A tyrosine sits on a β-strand near the C-terminus of an archaeal DUF424 family protein, our target. In the starting design, a 65-residue minibinder pairs its second strand with that strand and lays its first helix over the tyrosine's ring.

The target: MYLKIHGKDGKKTVAVCDCELLGRVLFGNGMKLDLKKYAGFYKGEKTQDAALIADALLNADSANLVGERCIKIALEKGFASEENVMHIGGVPHLQIYRFSP

The starting binder: GSVSKKELRERMRIAREELLRGLAEATGASPDEFKLVKAEVKPRDENGRFVFFFHFFPKTKEELN

Modelled complex:
């Protein structure tokens, strides 16, 4: 899995992508996700450490996940439910934003 | 205290704009390149936090015309 943390002005955006998906273009249901064009957003540190990814997701102001392996971590930790996951060409995709009033 | 539906919609709009701007900055793209396909708001947790599941996807060439 690739893990990339984007930070600006105290806000963290965490991008996680299953490594085999990077460089692919996904199509489904009128949606397109070009993982070749957006590789710079996802291609961070390569890791298999689920605890590292879970900690990054817990502390994120927003998160963007592509792939079964990274999303399974989010589901198991309770950061999202299966109904929150969208599929693009059979590939699961999840975006999370956290907001305090 | 309670939050009106109008105020909640405005807070969702602000959150959506902030997320879109952050995504554009992180990707090096214009915010106009993305569309919102789906948005869900979970009920407030015990700490009063909202969790939004926004799905921003790049527009197709046809959608940009």
């Amino acid at each position: 899995m690739y893990l990339k943390i984007h930070g600006k002005d105290g806000k963290k955006t965490v991008a996680v992508c299953d490594c085999e998906l990077l460089g692919r273009v996904l199509f489904g249901n009128g949606m397109k996700l070009d993982l070749k064009k957006y590789a710079g957003f996802y291609k961070g540190e390569k890791t298999q450490d689920a605890a590292l990814i879970a900690d990054a997701l817990l502390n994120a102001d927003s998160a963007n996940l592509v792939g079964e392996r990274c999303i399974k971590i989010a589901l198991e930790k309770g950061f999202a439910s299966e109904e929150n996951v969208m599929h693009i060409g059979g590939v699961p995709h999840l975006q999370i934003y956290r907001f305090s009033p | 205290g309670s939050v009106s539906k109008k105020e909640l919609r405005e807070r969702m709009r602000i959150a959506r704009e902030e997320l879109l701007r952050g995504l554009a900055e992180a990707t090096g793209a214009s915010p106009d390149e993305f569309k919102l396909v789906k948005a869900e708001v979970k009920p407030r947790d015990e700490n009063g936090r909202f969790v939004f599941f926004f799905h921003f996807f790049p527009k197709t060439k046809e959608e940009l015309n």

All structures and binding effects here are computed predictions, and none has been measured. Each mutant is compared with the parent, the best design so far. Mutations are always in the binder.

We begin with A26N and R49M. Helix residue A26 rests on target H6 and F41, while loop residue R49 grazes target F99 and S100. The predicted effect on binding is neutral, so the parent stays. N26 keeps the same neighbors, and M49 settles against target R98, F99 and S100, with no evident benefit.

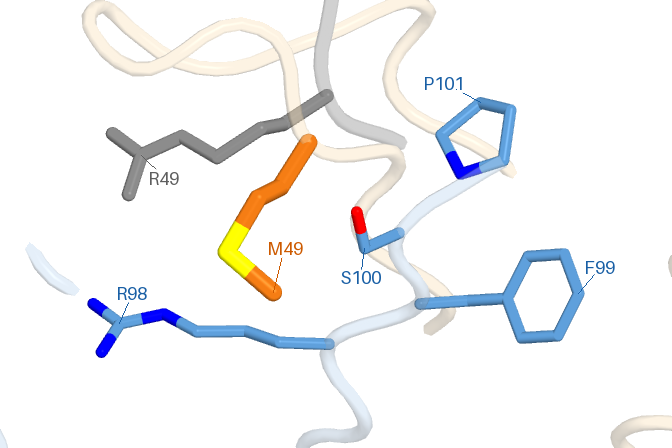
R49M near target R98, F99, S100 and P101, with the old side chain gray, the new one orange and target residues blue. In every panel, a dashed line is a polar contact in that particular model; some don't hold up in repeat predictions, and the text doesn't count them.

Next come A15G, E18R and F52W. From the helix, A15 touches target Y97 and E18 hydrogen-bonds to it. On the second strand, F52 pairs backbones with Y97 and leans on both it and target F99. This mutant is predicted to stick as well as the parent, which remains. G15 mostly loses contact and R18 approaches the like-charged target K11, but W52 preserves the pairing and packing, perhaps enough to hold things together.

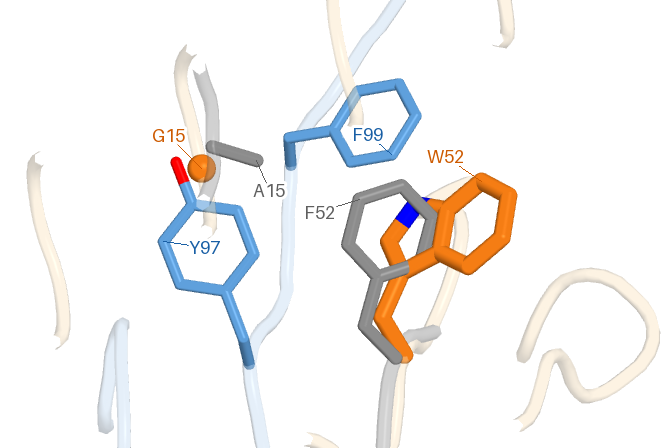
F52W and A15G beside target Y97 and F99.

E40D shortens a first-strand residue that hydrogen-bonds to target N84, and F52Q replaces the ring over target Y97 and F99. When they are introduced, modelled binding is essentially unchanged, and neither is kept. D40 loses the hydrogen bond, but Q52 retains the backbone pairing. A new salt bridge from binder D45 to target R98 may offset the losses.

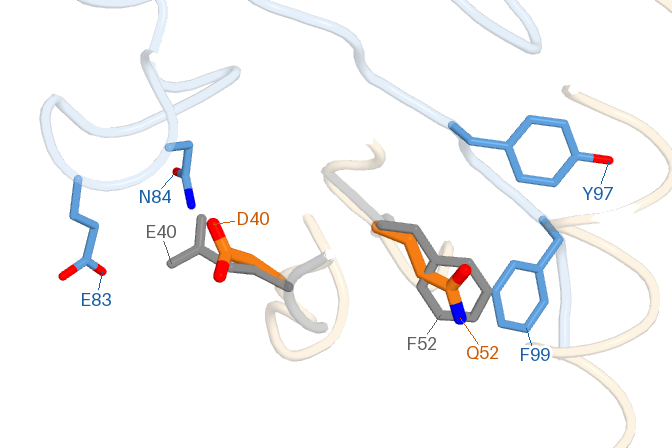
F52Q and E40D with target E83, N84, Y97 and F99.

L19M changes a helix residue lying against target Y97. The binder ends up with better predicted binding and becomes the new parent. M19 touches target Q95 as well as Y97, and binder E18 now also packs against Y97. The longer, flexible methionine probably fits this surface more closely than branched leucine.

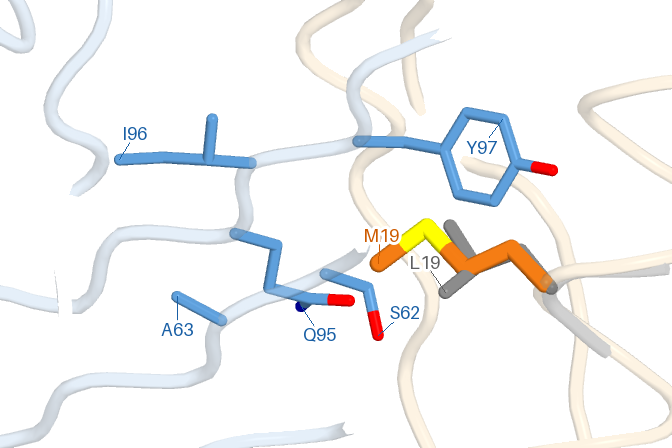
L19M among target S62, A63, Q95, I96 and Y97.

V37G, R49K and F54S arrive together. First-strand V37 skims target M31 and M86, R49 now hydrogen-bonds to the backbone of target L58, and second-strand F54 sits on target Y97. The computed verdict is probably a worse binder, and the parent stands. No reliable bound arrangement emerges. Stripping hydrophobic side chains from both strands could undermine the fold or the interface.

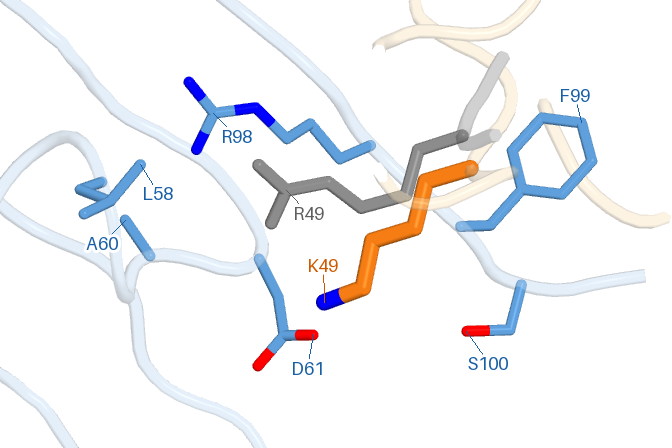
R49K with target L58, A60, D61, R98, F99 and S100.

L23E puts a charge where the helix meets target F41. The predicted effect on binding is unfavorable, so it is dropped. E23 makes only glancing contact with target F41 and N64, and binder A26 slips off target H6. A carboxylate is costly to pull out of water and likely a poor partner for an aromatic face.

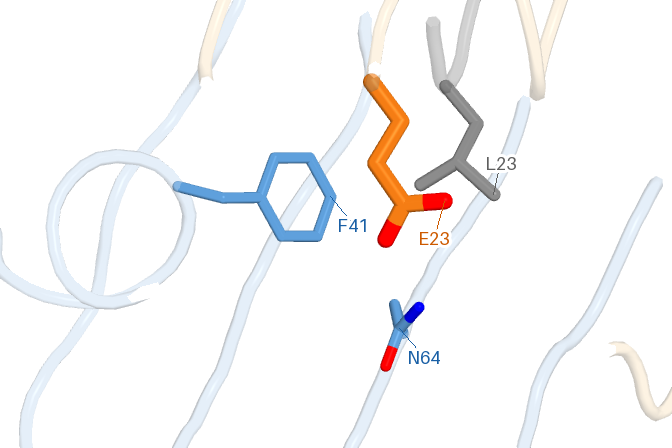
L23E next to target F41 and N64.

E33Y replaces a loop glutamate that forms a salt bridge with target K37 and a hydrogen bond with target Y38. The binder bearing it is expected to stick worse than the parent and is set aside. Y33 finds no lasting partner, suggesting that this spot needs the negative charge more than a large ring.

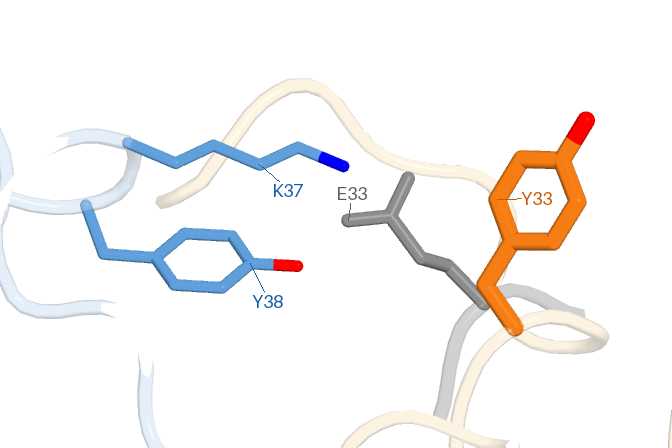
E33Y near target K37 and Y38.

E40V removes the acid that bonds to target N84, while F52Y adds a hydroxyl to the ring on target Y97 and F99. With both introduced, predicted binding is weakened, and the parent holds. V40 loses touch with the target, while Y52 keeps its contacts. The missing hydrogen bond is not a full explanation, since the E40D mutant lost it too without an overall cost.

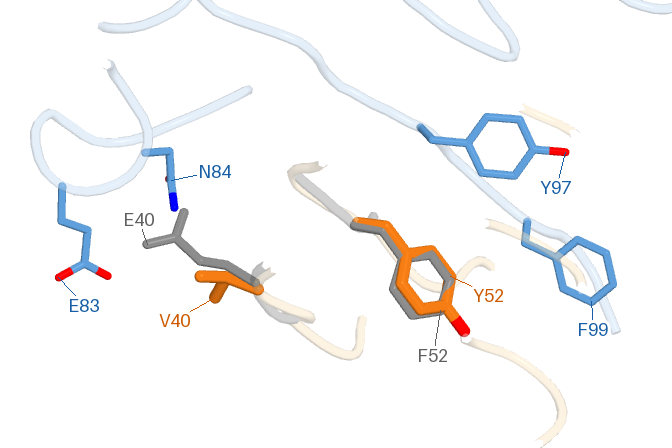
F52Y and E40V with target E83, N84, Y97 and F99.

L23R and F52K bring positive charges to the positions facing target F41 and Y97, and F56Y alters a second-strand residue whose backbone bonds to target Q95. Here the binder ends up far worse in predicted binding and is discarded. The complex cannot be modelled with confidence. Charge at 23 is a suspect, given L23E, but any of the three could contribute.

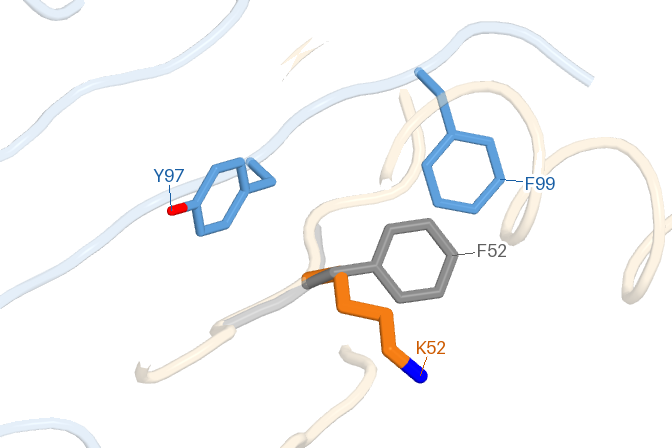
F52K beside target Y97 and F99.

E33Y returns, again replacing the partner of target K37. It comes with G48W, in a loop brushing target P101, and F52L, over target Y97 and F99. The forecast is a far worse binder, so the parent continues. There is no dependable bound structure to inspect. E33Y alone cost less, so the bulky tryptophan or the smaller side chain at 52 presumably adds to the damage.

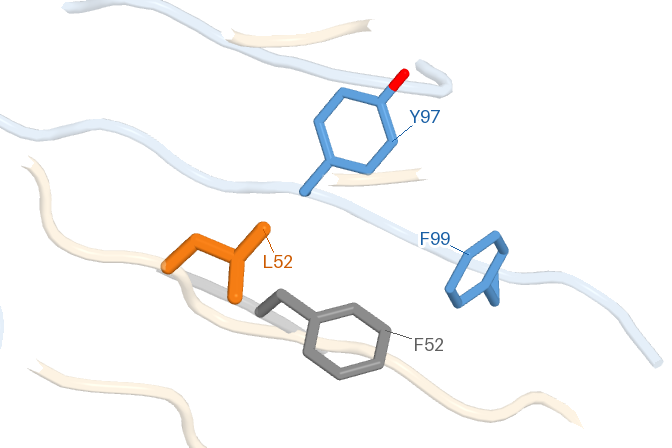
F52L beside target Y97 and F99.

R11K and A15W change helix residues touching target F99 and Y97, respectively, and F34L changes a first-strand ring lying on target Y38. The computed call on binding is neutral, and none is adopted. W15 spreads across target Y97, R98 and F99 and bonds to the R98 backbone. Meanwhile K11 and L34 pull away, and binder E18 loses Y97, so gains and losses may cancel.

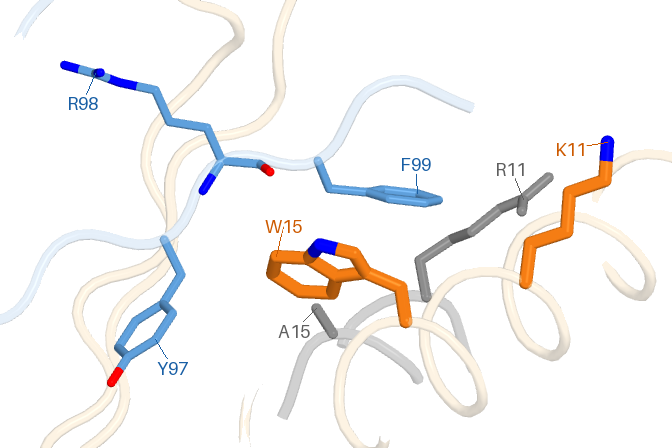
A15W and R11K with target Y97, R98 and F99.

F54I and H55V alter second-strand neighbors that contact target Y97 and M86, respectively. This binder is predicted to hold on as well as the parent, which is retained. I54 still meets Y97, and V55 touches both M86 and target Q95. These β-branched residues suit strands, and a ring does not appear essential at either position.

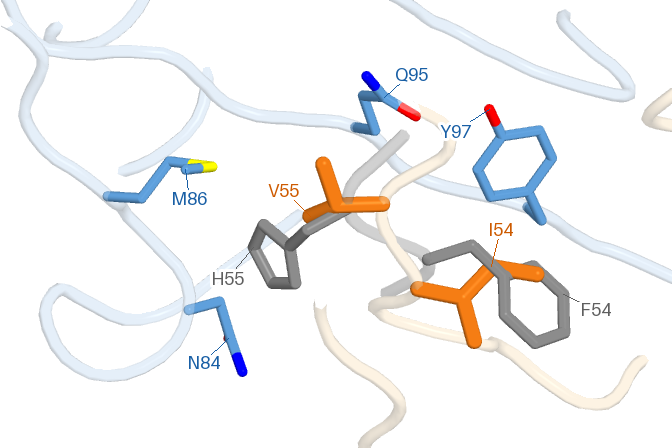
H55V and F54I with target N84, M86, Q95 and Y97.

R11Y, T27A and F57L span the interface. On the helix, R11 touches target F99 and T27 touches target Y38 and F41. Second-strand F57 nestles among target M31, M86, I88 and H93. When all three go in, predicted binding improves greatly, giving a new parent.

Y11 covers target F99 and P101, and binder I14, A15 and E18 also close onto F99. A27 makes lighter contact than threonine did, and L57 keeps its neighbors except M86. Snugger helix packing around F99 is a plausible reason, though no single mutation can take the credit.

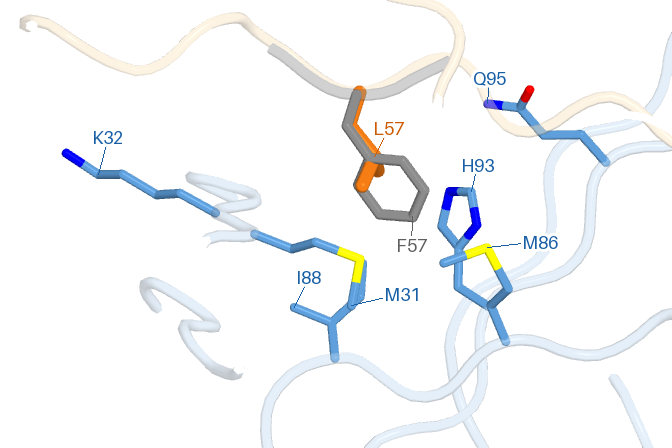
F57L among target M31, K32, M86, I88, H93 and Q95.

F34L, F52Y and F56L change the strand residues at target Y38, F99 and Q95, respectively. The binder ends up weaker in the prediction, and the parent is unchanged. Backbone bonds survive at 52 and 56, but L34 leaves Y38, and binder F53 and H55 lose target L94. The sheet may have shifted subtly. F34L was tolerated in another combination, so the cause is uncertain.

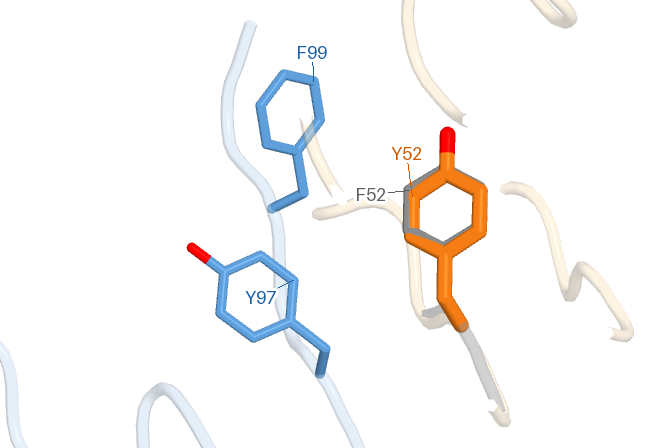
F52Y beside target Y97 and F99.

I14L and E18R change helix residues on target F99, with E18 also bonding to target Y97. L57M changes the strand residue against target M31, I88 and H93. The computed result is probably a neutral change, and it is not carried forward. L14 loosens, R18 gives up Y97 and M57 gives up H93. New packing by binder M19 on F99 and binder F56 on Y97 may compensate.

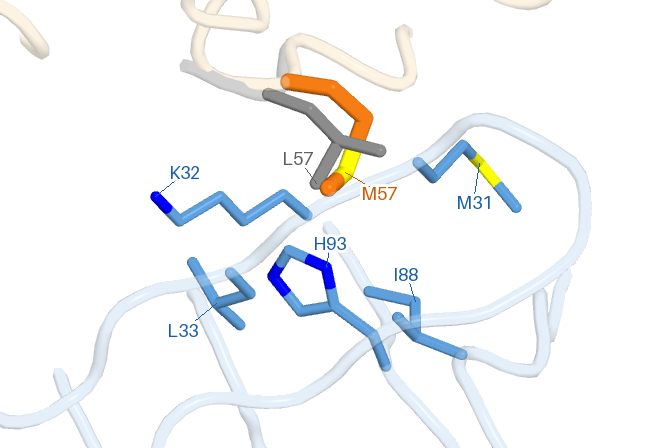
L57M with target M31, K32, L33, I88 and H93.

K42R changes a loop lysine with no stable target partner, and F53I shrinks a second-strand residue touching target A80, N84, L94 and I96. The predicted effect on binding is favorable, and both are kept. R42 hydrogen-bonds to the backbones of target G78 and F79, bonds to target S81 and N84, and lies against A80. I53 retains N84 and I96. The smaller isoleucine may make room for arginine's multiple hydrogen-bond donors, though neither mutation was tested alone.

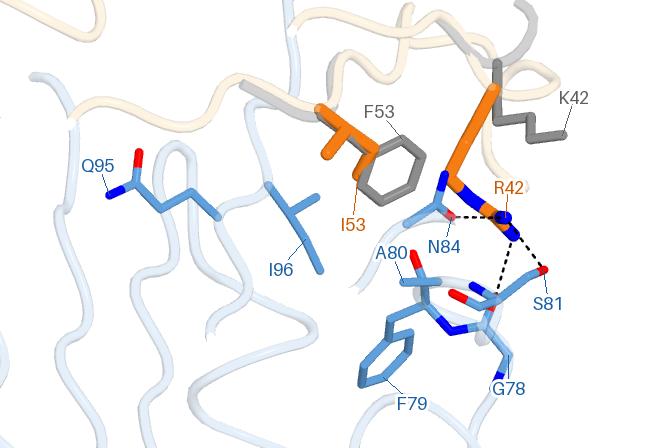
F53I and K42R with target G78, F79, A80, S81, N84, Q95 and I96.

That mutant is the best overall. It carries R11Y, L19M, T27A, K42R, F53I and F57L, and is predicted to bind far better than the start, with a confidently modelled interface.

The final binder: GSVSKKELREYMRIAREEMLRGLAEAAGASPDEFKLVKAEVRPRDENGRFVFIFHFLPKTKEELN

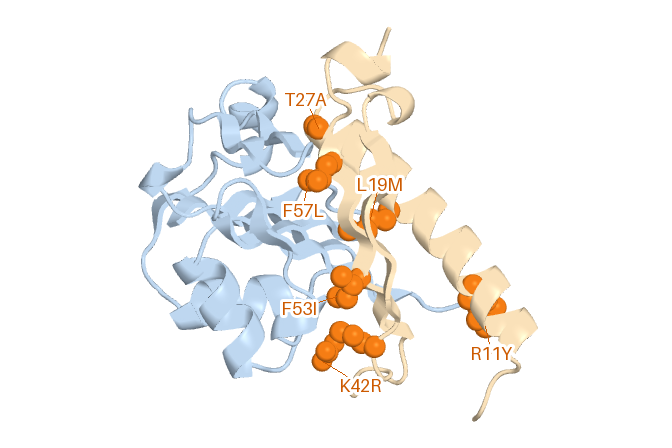
The final complex, with the target pale blue, the binder pale orange and side chains that differ from the start as orange spheres.

So what does this target want? The predictions favor a strand whose backbone at binder positions 50, 52 and 56 bonds to target F99, Y97 and Q95. Above it, they favor close helix packing, with methionine at 19 and, on the evidence of a combined mutant, tyrosine at 11. Hydrophobic side chains suit binder positions 23, 54 and 57, facing target F41, Y97 and the patch around I88. Polar anchors belong at the edges: glutamate at 33 for target K37, and arginine at 42, paired with isoleucine at 53, for the target surface from G78 to N84.

The predictions argue against a charge at binder position 23 and against trading the acid at 33 for tyrosine. Position 52 deserves caution: tryptophan and glutamine appear in neutral mutants, while tyrosine, lysine and leucine appear only in weaker ones, always alongside other mutations.